# Mutating a minibinder against a Hahellaceae GreAB elongation factor

The binder covered a mostly helical surface of transcription elongation factor GreAB from Hahellaceae, where aromatic and leucine side chains lay among charged ones. It also reached an adjoining loop and a few strand residues.

Target sequence: MSKTYLVQQIINSLEADLETVKAQARGAHEAATHEESNAENKYDTFGLESGYLASGLSRRVQEIGQSLQAYRELTLRVFSNDDEIRLTAMVTLDDDRRLKYFIGPGAAGLVVCYEDCDVRVITPQSPLGQQLLGKTVGDDIRLMQKGVYIPASITDVA

Starting binder, 86 residues in four helices: SEEARKVYERYSRIFELISEFYARGELAFLSDEQFEKAKNGVEEFKKIEDPSREEIFELRKLLFDVPIRNKKLYKEVKEELKRSRQ

Here is the predicted structure of the unmutated complex.
């Protein structure tokens, strides 16, 4: 019903993702400590690859934690179709229930089920978020589908 | 060299996985600019006969920053890395 319920589902999904990524980071760290490396051979890269993934996953854990804090502190705005799109807007493209997006402070790419529709989370920094910010209902944007950009129209903001 | 070619082939395969996910719209966090950088990085790396440590690292950075943000892609990249060791 409300965006409050949507945000709670985002939080629940982020909490589950946090546990998954923590496990992945531990596994990558273990792989990195068991990799043999020859410092004189610049092409012996397996240990460097495992270490890079381990470091990246550790940063990802921190990013998810920050997103969780942001969502827990988030103030939701009410939008009418005359309002410019900004943080916390839920946007529908082409009057299509499958093209619903929520602009949140983090968790770009997360998909959450809401009222039998999938809502995709995007951020102001994501490609689609950058297109949508400042737009209003009736404006056009370009949408990536199956490797090509197609035009789409903003048909609802809530 | 043969070792440089093996690094290229491994990184090229990882880019192929990224490309598949990108084409399906599963990498919403990845901008067109970032995708093109990775694509061009792989193409330019192929042209380097004796890449430096820095050139290898720059390509690794372009490719390996992507799978950490998508759980399914990470699993496939991890499997590819295991396969390449054998």
């Amino acid at each position: 019903m409300s965006k409050t319920y949507l945000v709670q589902q985002i939080i629940n999904s982020l909490e589950a993702d946090l546990e998954t990524v923590k496990a992945q980071a531990r596994g990558a760290h273990e792989a990195a400590t068991h990799e043999e490396s020859n410092a004189e051979n610049k092409y012996d890269t397996f240990g460097l690859e495992s270490g890079y993934l381990a470091s990246g996953l550790s940063r990802r854990v921190q990013e998810i934690g920050q997103s969780l804090q942001a969502y827990r502190e988030l103030t939701l705005r009410v939008f009418s179709n005359d309002d410019e799109i900004r943080l916390t807007a839920m946007v529908t493209l082409d009057d299509d229930r499958r093209l619903k997006y929520f602009i949140g402070p983090g968790a770009a790419g997360l998909v959450v089920c809401y009222e039998d529709c999938d809502v995709r989370v995007i951020t102001p920094q994501s490609p689609l978020g950058q297109q949508l910010l400042g737009k209003t209902v009736g404006d056009d944007i370009r949408l990536m589908q199956k490797g090509v950009y197609i035009p789409a129209s903003i048909t609802d903001v809530a | 060299s043969e070792e440089a070619r093996k690094v290229y082939e491994r990184y090229s395969r990882i880019f192929e996985l990224i490309s598949e996910f990108y084409a399906r719209g599963e990498l919403a966090f990845l901008s067109d600019e970032q995708f093109e950088k990775a694509k061009n990085g792989v193409e330019e790396f192929k042209k380097i006969e004796d890449p430096s440590r820095e050139e290898i690292f720059e390509l690794r950075k372009l490719l390996f920053d992507v799978p950490i943000r998508n759980k399914k892609l990470y699993k496939e990249v991890k499997e590819e890395l295991k396969r390449s060791r054998q």

Nothing was measured in a lab: the structures were predicted, and every outcome was judged from those predictions. Each variant was compared with the baseline, meaning the best design up to that point. Mutations always refer to the binder.

## 1. A4H/D50I/R85Y

A4 in helix 1 rested on target Y43. Loop residue D50 formed a salt bridge with target K42 and a hydrogen bond to Y43, while R85 in helix 4 paired with target E35 and lay against F46.

The combination was expected to make little difference. H4 and I50 had no stable contacts, and binder V7, R10 and P51 each lost one. Y85 stayed on target F46 and hydrogen-bonded to its backbone and to T45 and E49, possibly offsetting those losses. The baseline was unchanged.

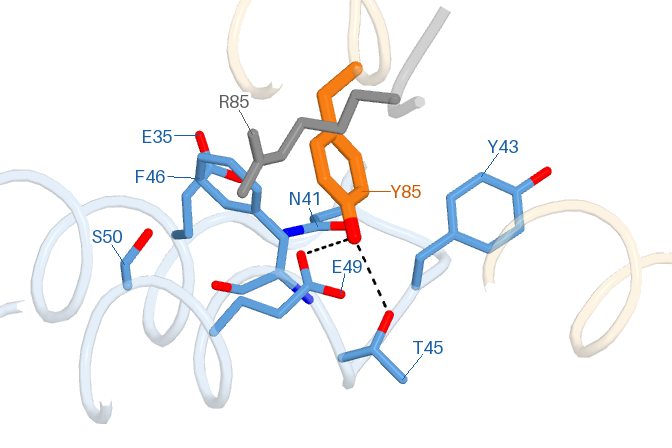
R85Y near target E35, T45, F46 and E49, with the old side chain gray, the new one orange and target residues blue. Dashes in these pictures mark polar contacts in a single prediction; the text counts only contacts that most of the models share.

## 2. F29W

F29, in the loop after helix 1, only grazed target P127.

Tryptophan was expected neither to help nor to hurt, and was not kept. It brushed target A108 instead, probably too lightly for the larger ring to matter. Binder R53 also lost its hydrogen bond to the backbone of target A39.

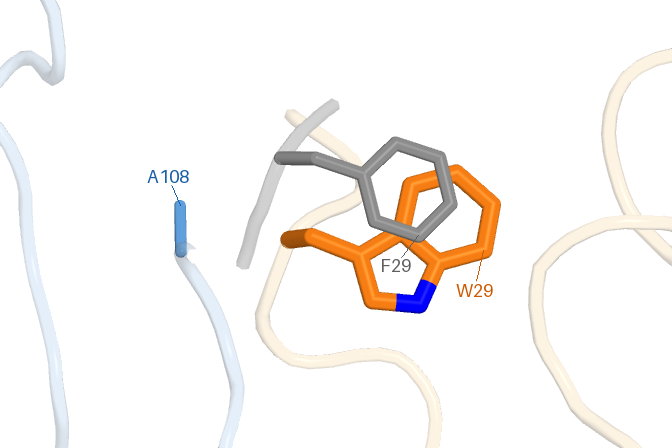
F29W beside target A108.

## 3. R53F/R60K/R69N

In helix 3, R53 lay against target K42 and bonded to the A39 backbone, and R60 rested on target L48 and E49. R69, in the following loop, formed a salt bridge with target E63 but sat close to the like charge of target R60.

These mutations were expected to hurt badly. F53 touched target K42 and L48, K60 kept the same partners, and N69 made only glancing contact. Binder F57 also came off target Y52. Losing the polar interactions of R53 and R69 may have been responsible, though their effects could not be separated.

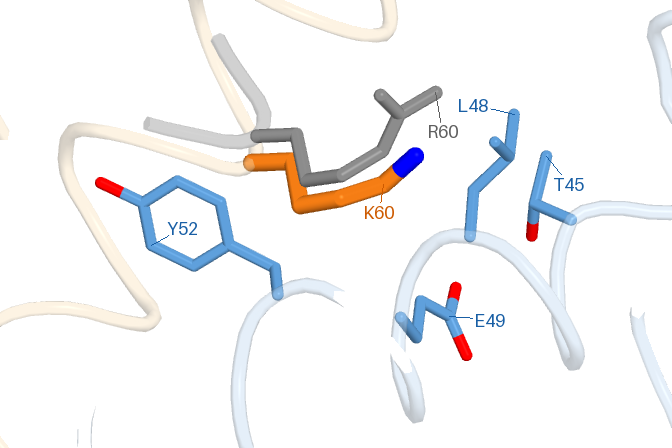
R60K among target T45, L48, E49 and Y52.

## 4. A23P/R53N/Y74A

A23 in helix 1 shared a backbone hydrogen bond with target K146, and R53 reached target A39 and K42. Y74 in helix 4 lay across target Q24, L53 and L57.

A large loss was expected, and the binder could no longer be placed with confidence. Any of the three might have contributed: proline lacks a backbone NH and disrupts helices, asparagine is short and uncharged, and alanine cannot cover two leucines as a ring can.

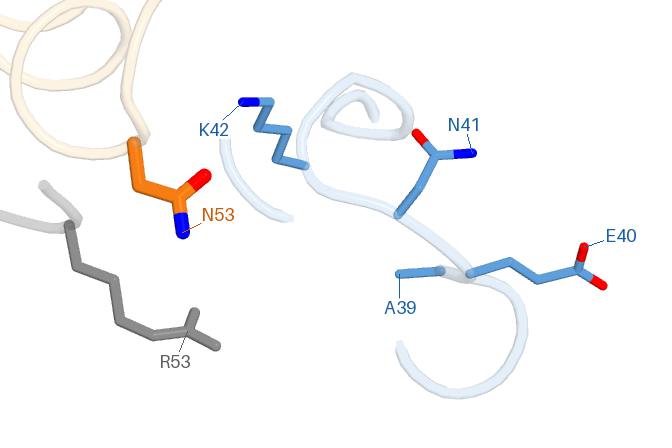
R53N near target A39, E40, N41 and K42.

## 5. R53L/Y74Q/R85M

This variant altered R53 at target A39 and K42, Y74 on target Q24, L53 and L57, and R85 at target E35 and F46.

It was expected to hurt severely, and gave no reliable bound structure. Polar glutamine was presumably a poor partner for the leucines, but two positive charges had also gone from beside an acidic surface.

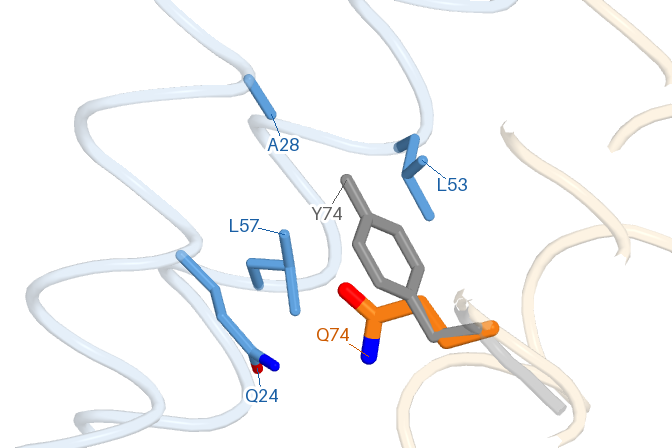
Y74Q with target Q24, A28, L53 and L57.

## 6. V7I

V7 in helix 1 was one of several residues around target Y43.

No real change was expected from this mutation, and the baseline stayed. I7 met the same ring, so its extra carbon apparently added little. Elsewhere, binder R69 stopped leaning on target R60.

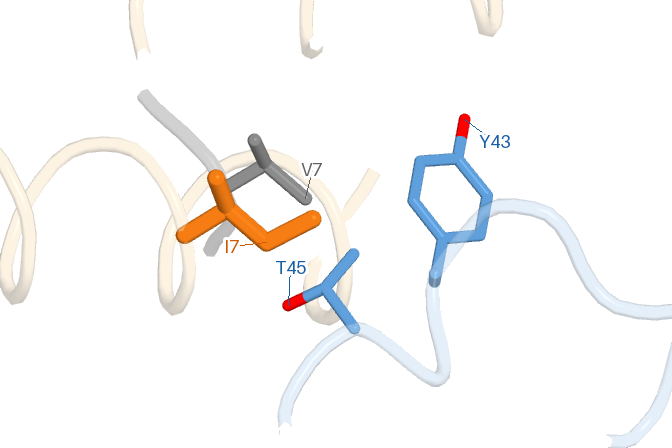
V7I next to target Y43 and T45.

## 7. A4I

One turn earlier in the helix, A4 also touched target Y43.

The expected effect was again about neutral. I4 kept that contact, but binder V7 lost its own, suggesting that one hydrophobic contact had been traded for another. Binder R53 and R69 also let go of target A39 and R60, respectively. The mutation was not retained.

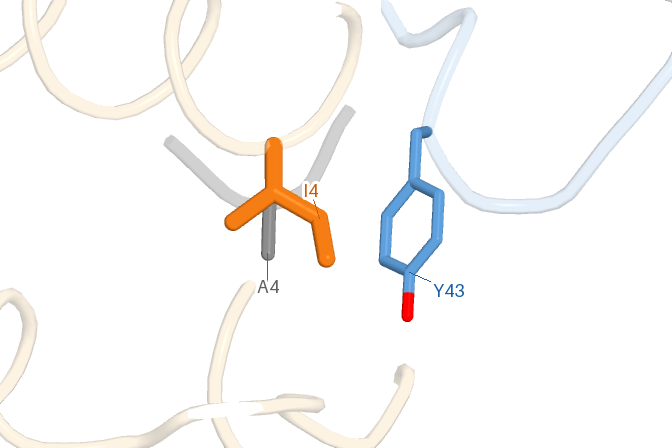
A4I against target Y43.

## 8. D50E/R53K/R85H

D50 engaged target K42 and Y43, R53 met target A39 and K42, and R85 contacted target E35 and F46.

Together, the mutations were expected to leave binding much as it was, so the baseline stood. E50 kept only the bond to Y43, and K53 only the packing against K42. H85 stayed on F46 and bonded to target E49. Binder L81 gained contact with E49, while R10 left F46. The salt bridges from binder positions 50 and 85 thus seemed dispensable, and lysine may have sufficed at 53 because it preserved the charge.

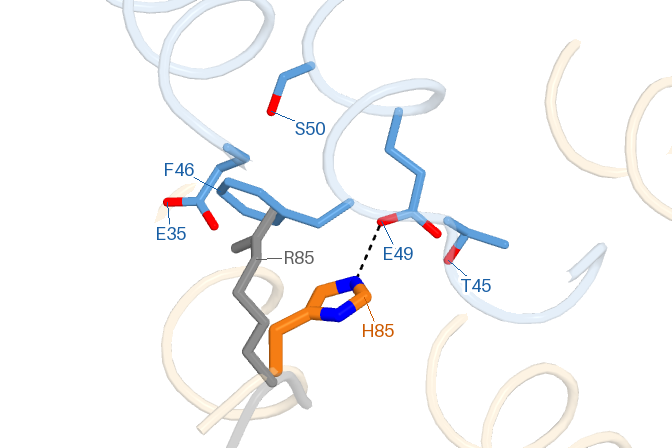
R85H near target E35, T45, F46, E49 and S50.

## 9. F64A

F64 in helix 3 sat against target E49, Y52 and L53, in the middle of the covered surface.

This single mutation was expected to hurt greatly, leaving no trustworthy placement for the binder. A methyl group probably could not fill the space between the target's tyrosine and leucine. With nothing else changed, this was direct evidence that the predicted interface depended on F64.

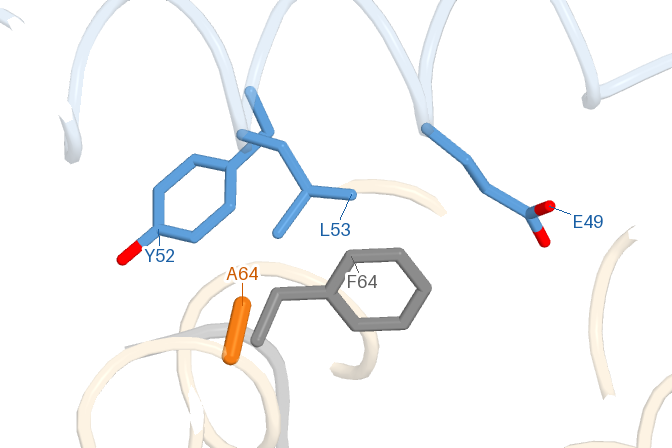
F64A facing target E49, Y52 and L53.

## 10. Y11T/R60V/Y74S

Y11 in helix 1 lay against target E49 and hydrogen-bonded to it. Binder R60 touched target L48 and E49, and Y74 covered target Q24, L53 and L57.

Shortening all three was expected to do major harm, and the docking became uncertain. Loss of the two aromatic rings was a plausible cause. Alanine, glutamine and serine at 74 had now all accompanied this result, although never without other mutations.

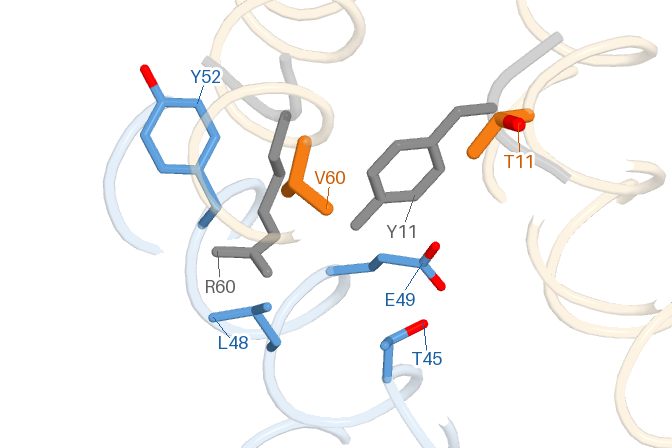
R60V and Y11T near target T45, L48, E49 and Y52.

## 11. A23M/D50E/F64W

A23 bonded through its backbone to target K146, D50 held target K42 and Y43, and F64 contacted target E49, Y52 and L53.

The set was expected to hurt a great deal. M23 preserved the backbone bond, and E50 lost the salt bridge, as it had in neutral variant 8. W64 retained Y52 and L53 but lost E49. Binder D65 no longer packed against Y52, and R53 lost its bond to target A39. Tryptophan may have been too bulky here, though an effect of M23 could not be excluded.

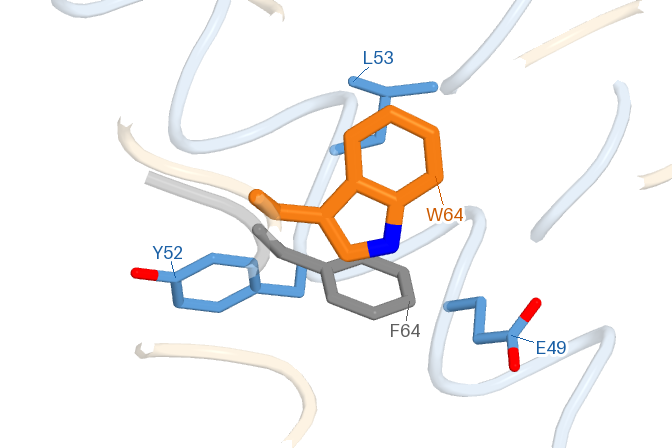
F64W against target E49, Y52 and L53.

## 12. S31A

S31, in the loop before helix 2, made slight contact with target P127.

Alanine was expected to have no appreciable effect and was not adopted. It had no lasting target partner, and binder R69 lost its packing on target R60. The serine had probably contributed little.

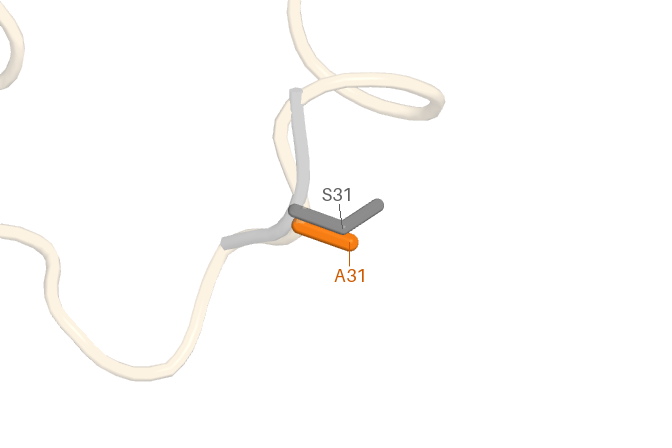
S31A, with the old binder overlaid on the new pose and no target residue near enough to draw.

## 13. V7A/R10Y/R85W

V7 touched target Y43. R10, a turn further along, bonded to target T45, rested on F46 and formed a salt bridge with E49. R85 met target E35 and F46.

Expected binding suffered heavily. A7 still reached Y43, but Y10 merely skimmed E49 and W85 skimmed T45 and F46. Binder Y11 lost its packing on E49, and D50 its bond to Y43. New contacts from binder R60 to E49, and from L81 to F46 and E49, did not compensate. Since other rings had been tolerated at 85, losing R10's polar interactions was a reasonable suspect, though unproven.

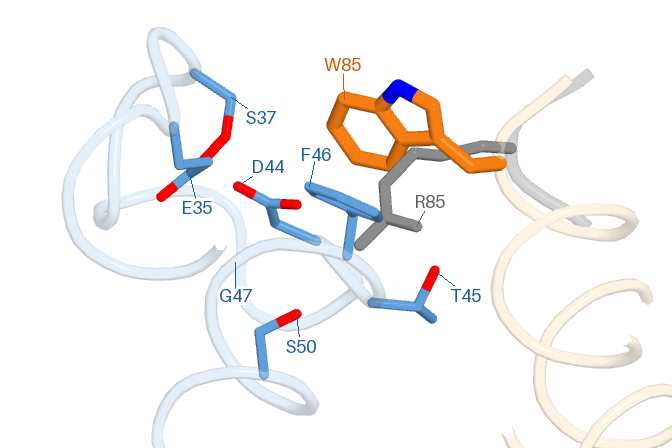
R85W near target E35, T45 and F46.

## 14. A4K/V7I/R60I

A4 and V7 both lay against target Y43, and binder R60 stretched over target L48 and E49.

This combination was expected to help, and all three mutations entered the new baseline. K4 and I7 stayed on Y43, while I60 added target Y52 to its partners. Binder Y11 gained a hydrogen bond to target T45, and R53 exchanged the target A39 backbone for those of N41 and K42.

A branched hydrocarbon at 60 plausibly suited the leucine and tyrosine better than a charged chain did. V7I had been neutral alone, but neither of the other mutations was isolated, so the credit belonged to the group.

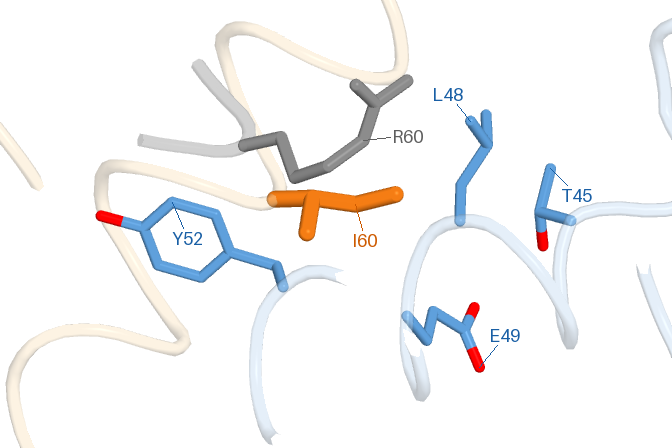
R60I among target T45, L48, E49 and Y52.

## 15. F29W

In the updated baseline, F29 lightly touched both target A108 and P127.

Here tryptophan was expected to help, and it was carried forward. W29 settled against A108, although binder Y11 lost its bond to target T45. The same mutation had been neutral in variant 2, so the intervening mutations may have positioned the loop where a larger ring could make useful contact.

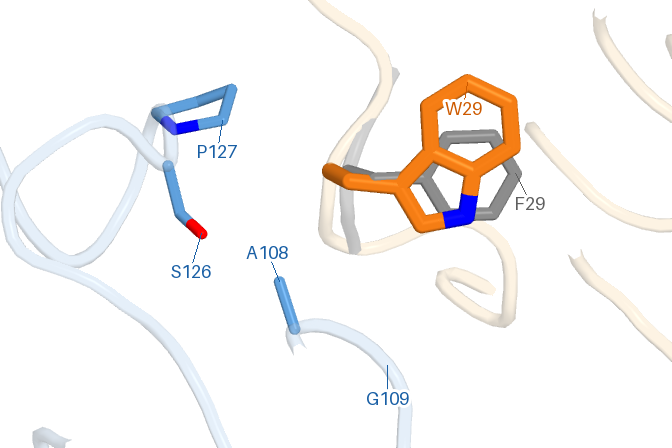
F29W with target A108, G109, S126 and P127.

## 16. A28R/R53V/F64Y

Loop residue A28 skimmed target G109, I122, S126 and P127. R53 now formed a salt bridge with target E36, bonded to the backbones of N41, K42 and D44, and lay along K42 and L48. F64 occupied its site on target E49, Y52 and L53.

The mutations were expected to hurt, and the baseline was kept. R28 ended up near target R120, a like charge, and V53 retained only the K42 packing. Y64 kept its partners and bonded to E49, while binder Y11 switched its hydrogen bond from E49 to T45. Binder Y22 and A23 lost their contacts with target M144 and K146. Charge repulsion and the missing R53 network probably outweighed a few small gains.

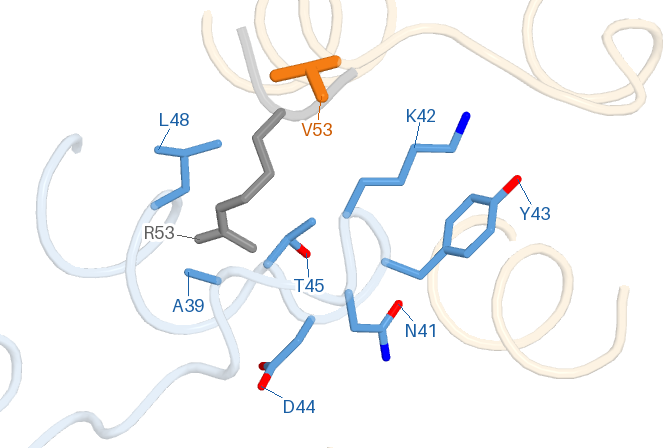
R53V beside target N41, K42, D44 and L48.

## 17. F57R/D65Y/L81F

In helix 3, F57 rested on target L48 and Y52, while D65 touched and hydrogen-bonded to Y52 and paired with target R59. L81 in helix 4 only brushed target E49 and L53.

The expected harm was large. R57 kept the same neighbours, Y65 spread over target Y52, S55 and G56 and bonded to R59, and F81 met target F46, E49 and L53. Despite the added packing, binder Y22 lost target M144, and A23 lost its backbone bonds to target K146 and G147. The bulkier residues may have tilted the binder away from that edge. Removing D65's salt bridge or putting a charge on a hydrophobic patch could also have mattered.

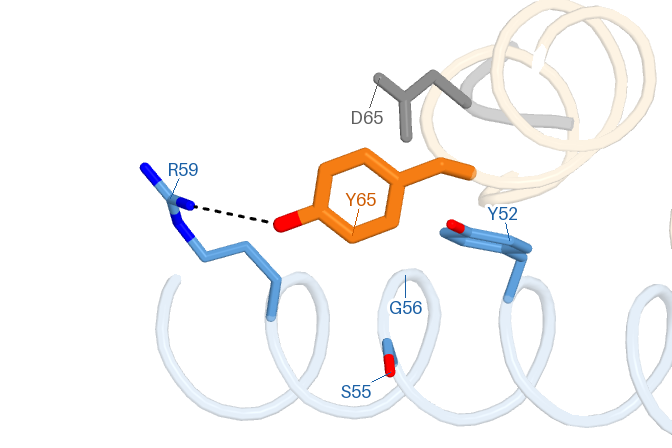
D65Y near target Y52, S55, G56 and R59.

## What this target wants from a binder

The best design was variant 15, carrying A4K/V7I/F29W/R60I. It was predicted to bind far better than the starting design, with a confidently modelled interface.

Final sequence: SEEKRKIYERYSRIFELISEFYARGELAWLSDEQFEKAKNGVEEFKKIEDPSREEIFELIKLLFDVPIRNKKLYKEVKEELKRSRQ

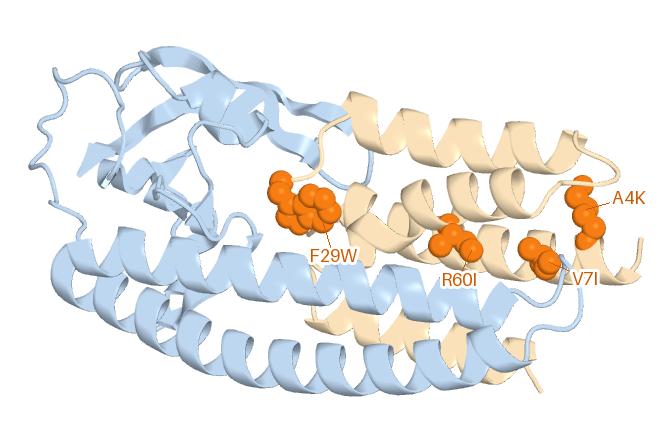
The final complex, with the target pale blue, the binder pale orange and the side chains that differ from the start as orange spheres.

The predictions favored hydrophobic coverage of target L48, Y52, L53 and L57 by binder F57, I60, F64 and Y74. The evidence was clearest for phenylalanine at 64, while support for the others came from combined mutations. Binder K4 and I7 covered target Y43, and W29 added a useful edge contact with target A108 once the other three mutations were present.

Around that core, the favored design supplied complementary polar groups: binder R10 and Y11 at target E49, a long, positive side chain at 53 for target E36 and the nearby loop backbone, D65 at target R59, and R69 at target E63. Binder positions 4, 7, 31, 50 and 85 tolerated some substitution.

The predictions argued most directly against shrinking binder F64. Less directly, they disfavored tryptophan there, removing the ring at 74, uncharged residues at 53 and a positive charge near target R120. They also cautioned against adding bulk that comes at the cost of the contacts from binder Y22 and A23 to target M144, K146 and G147.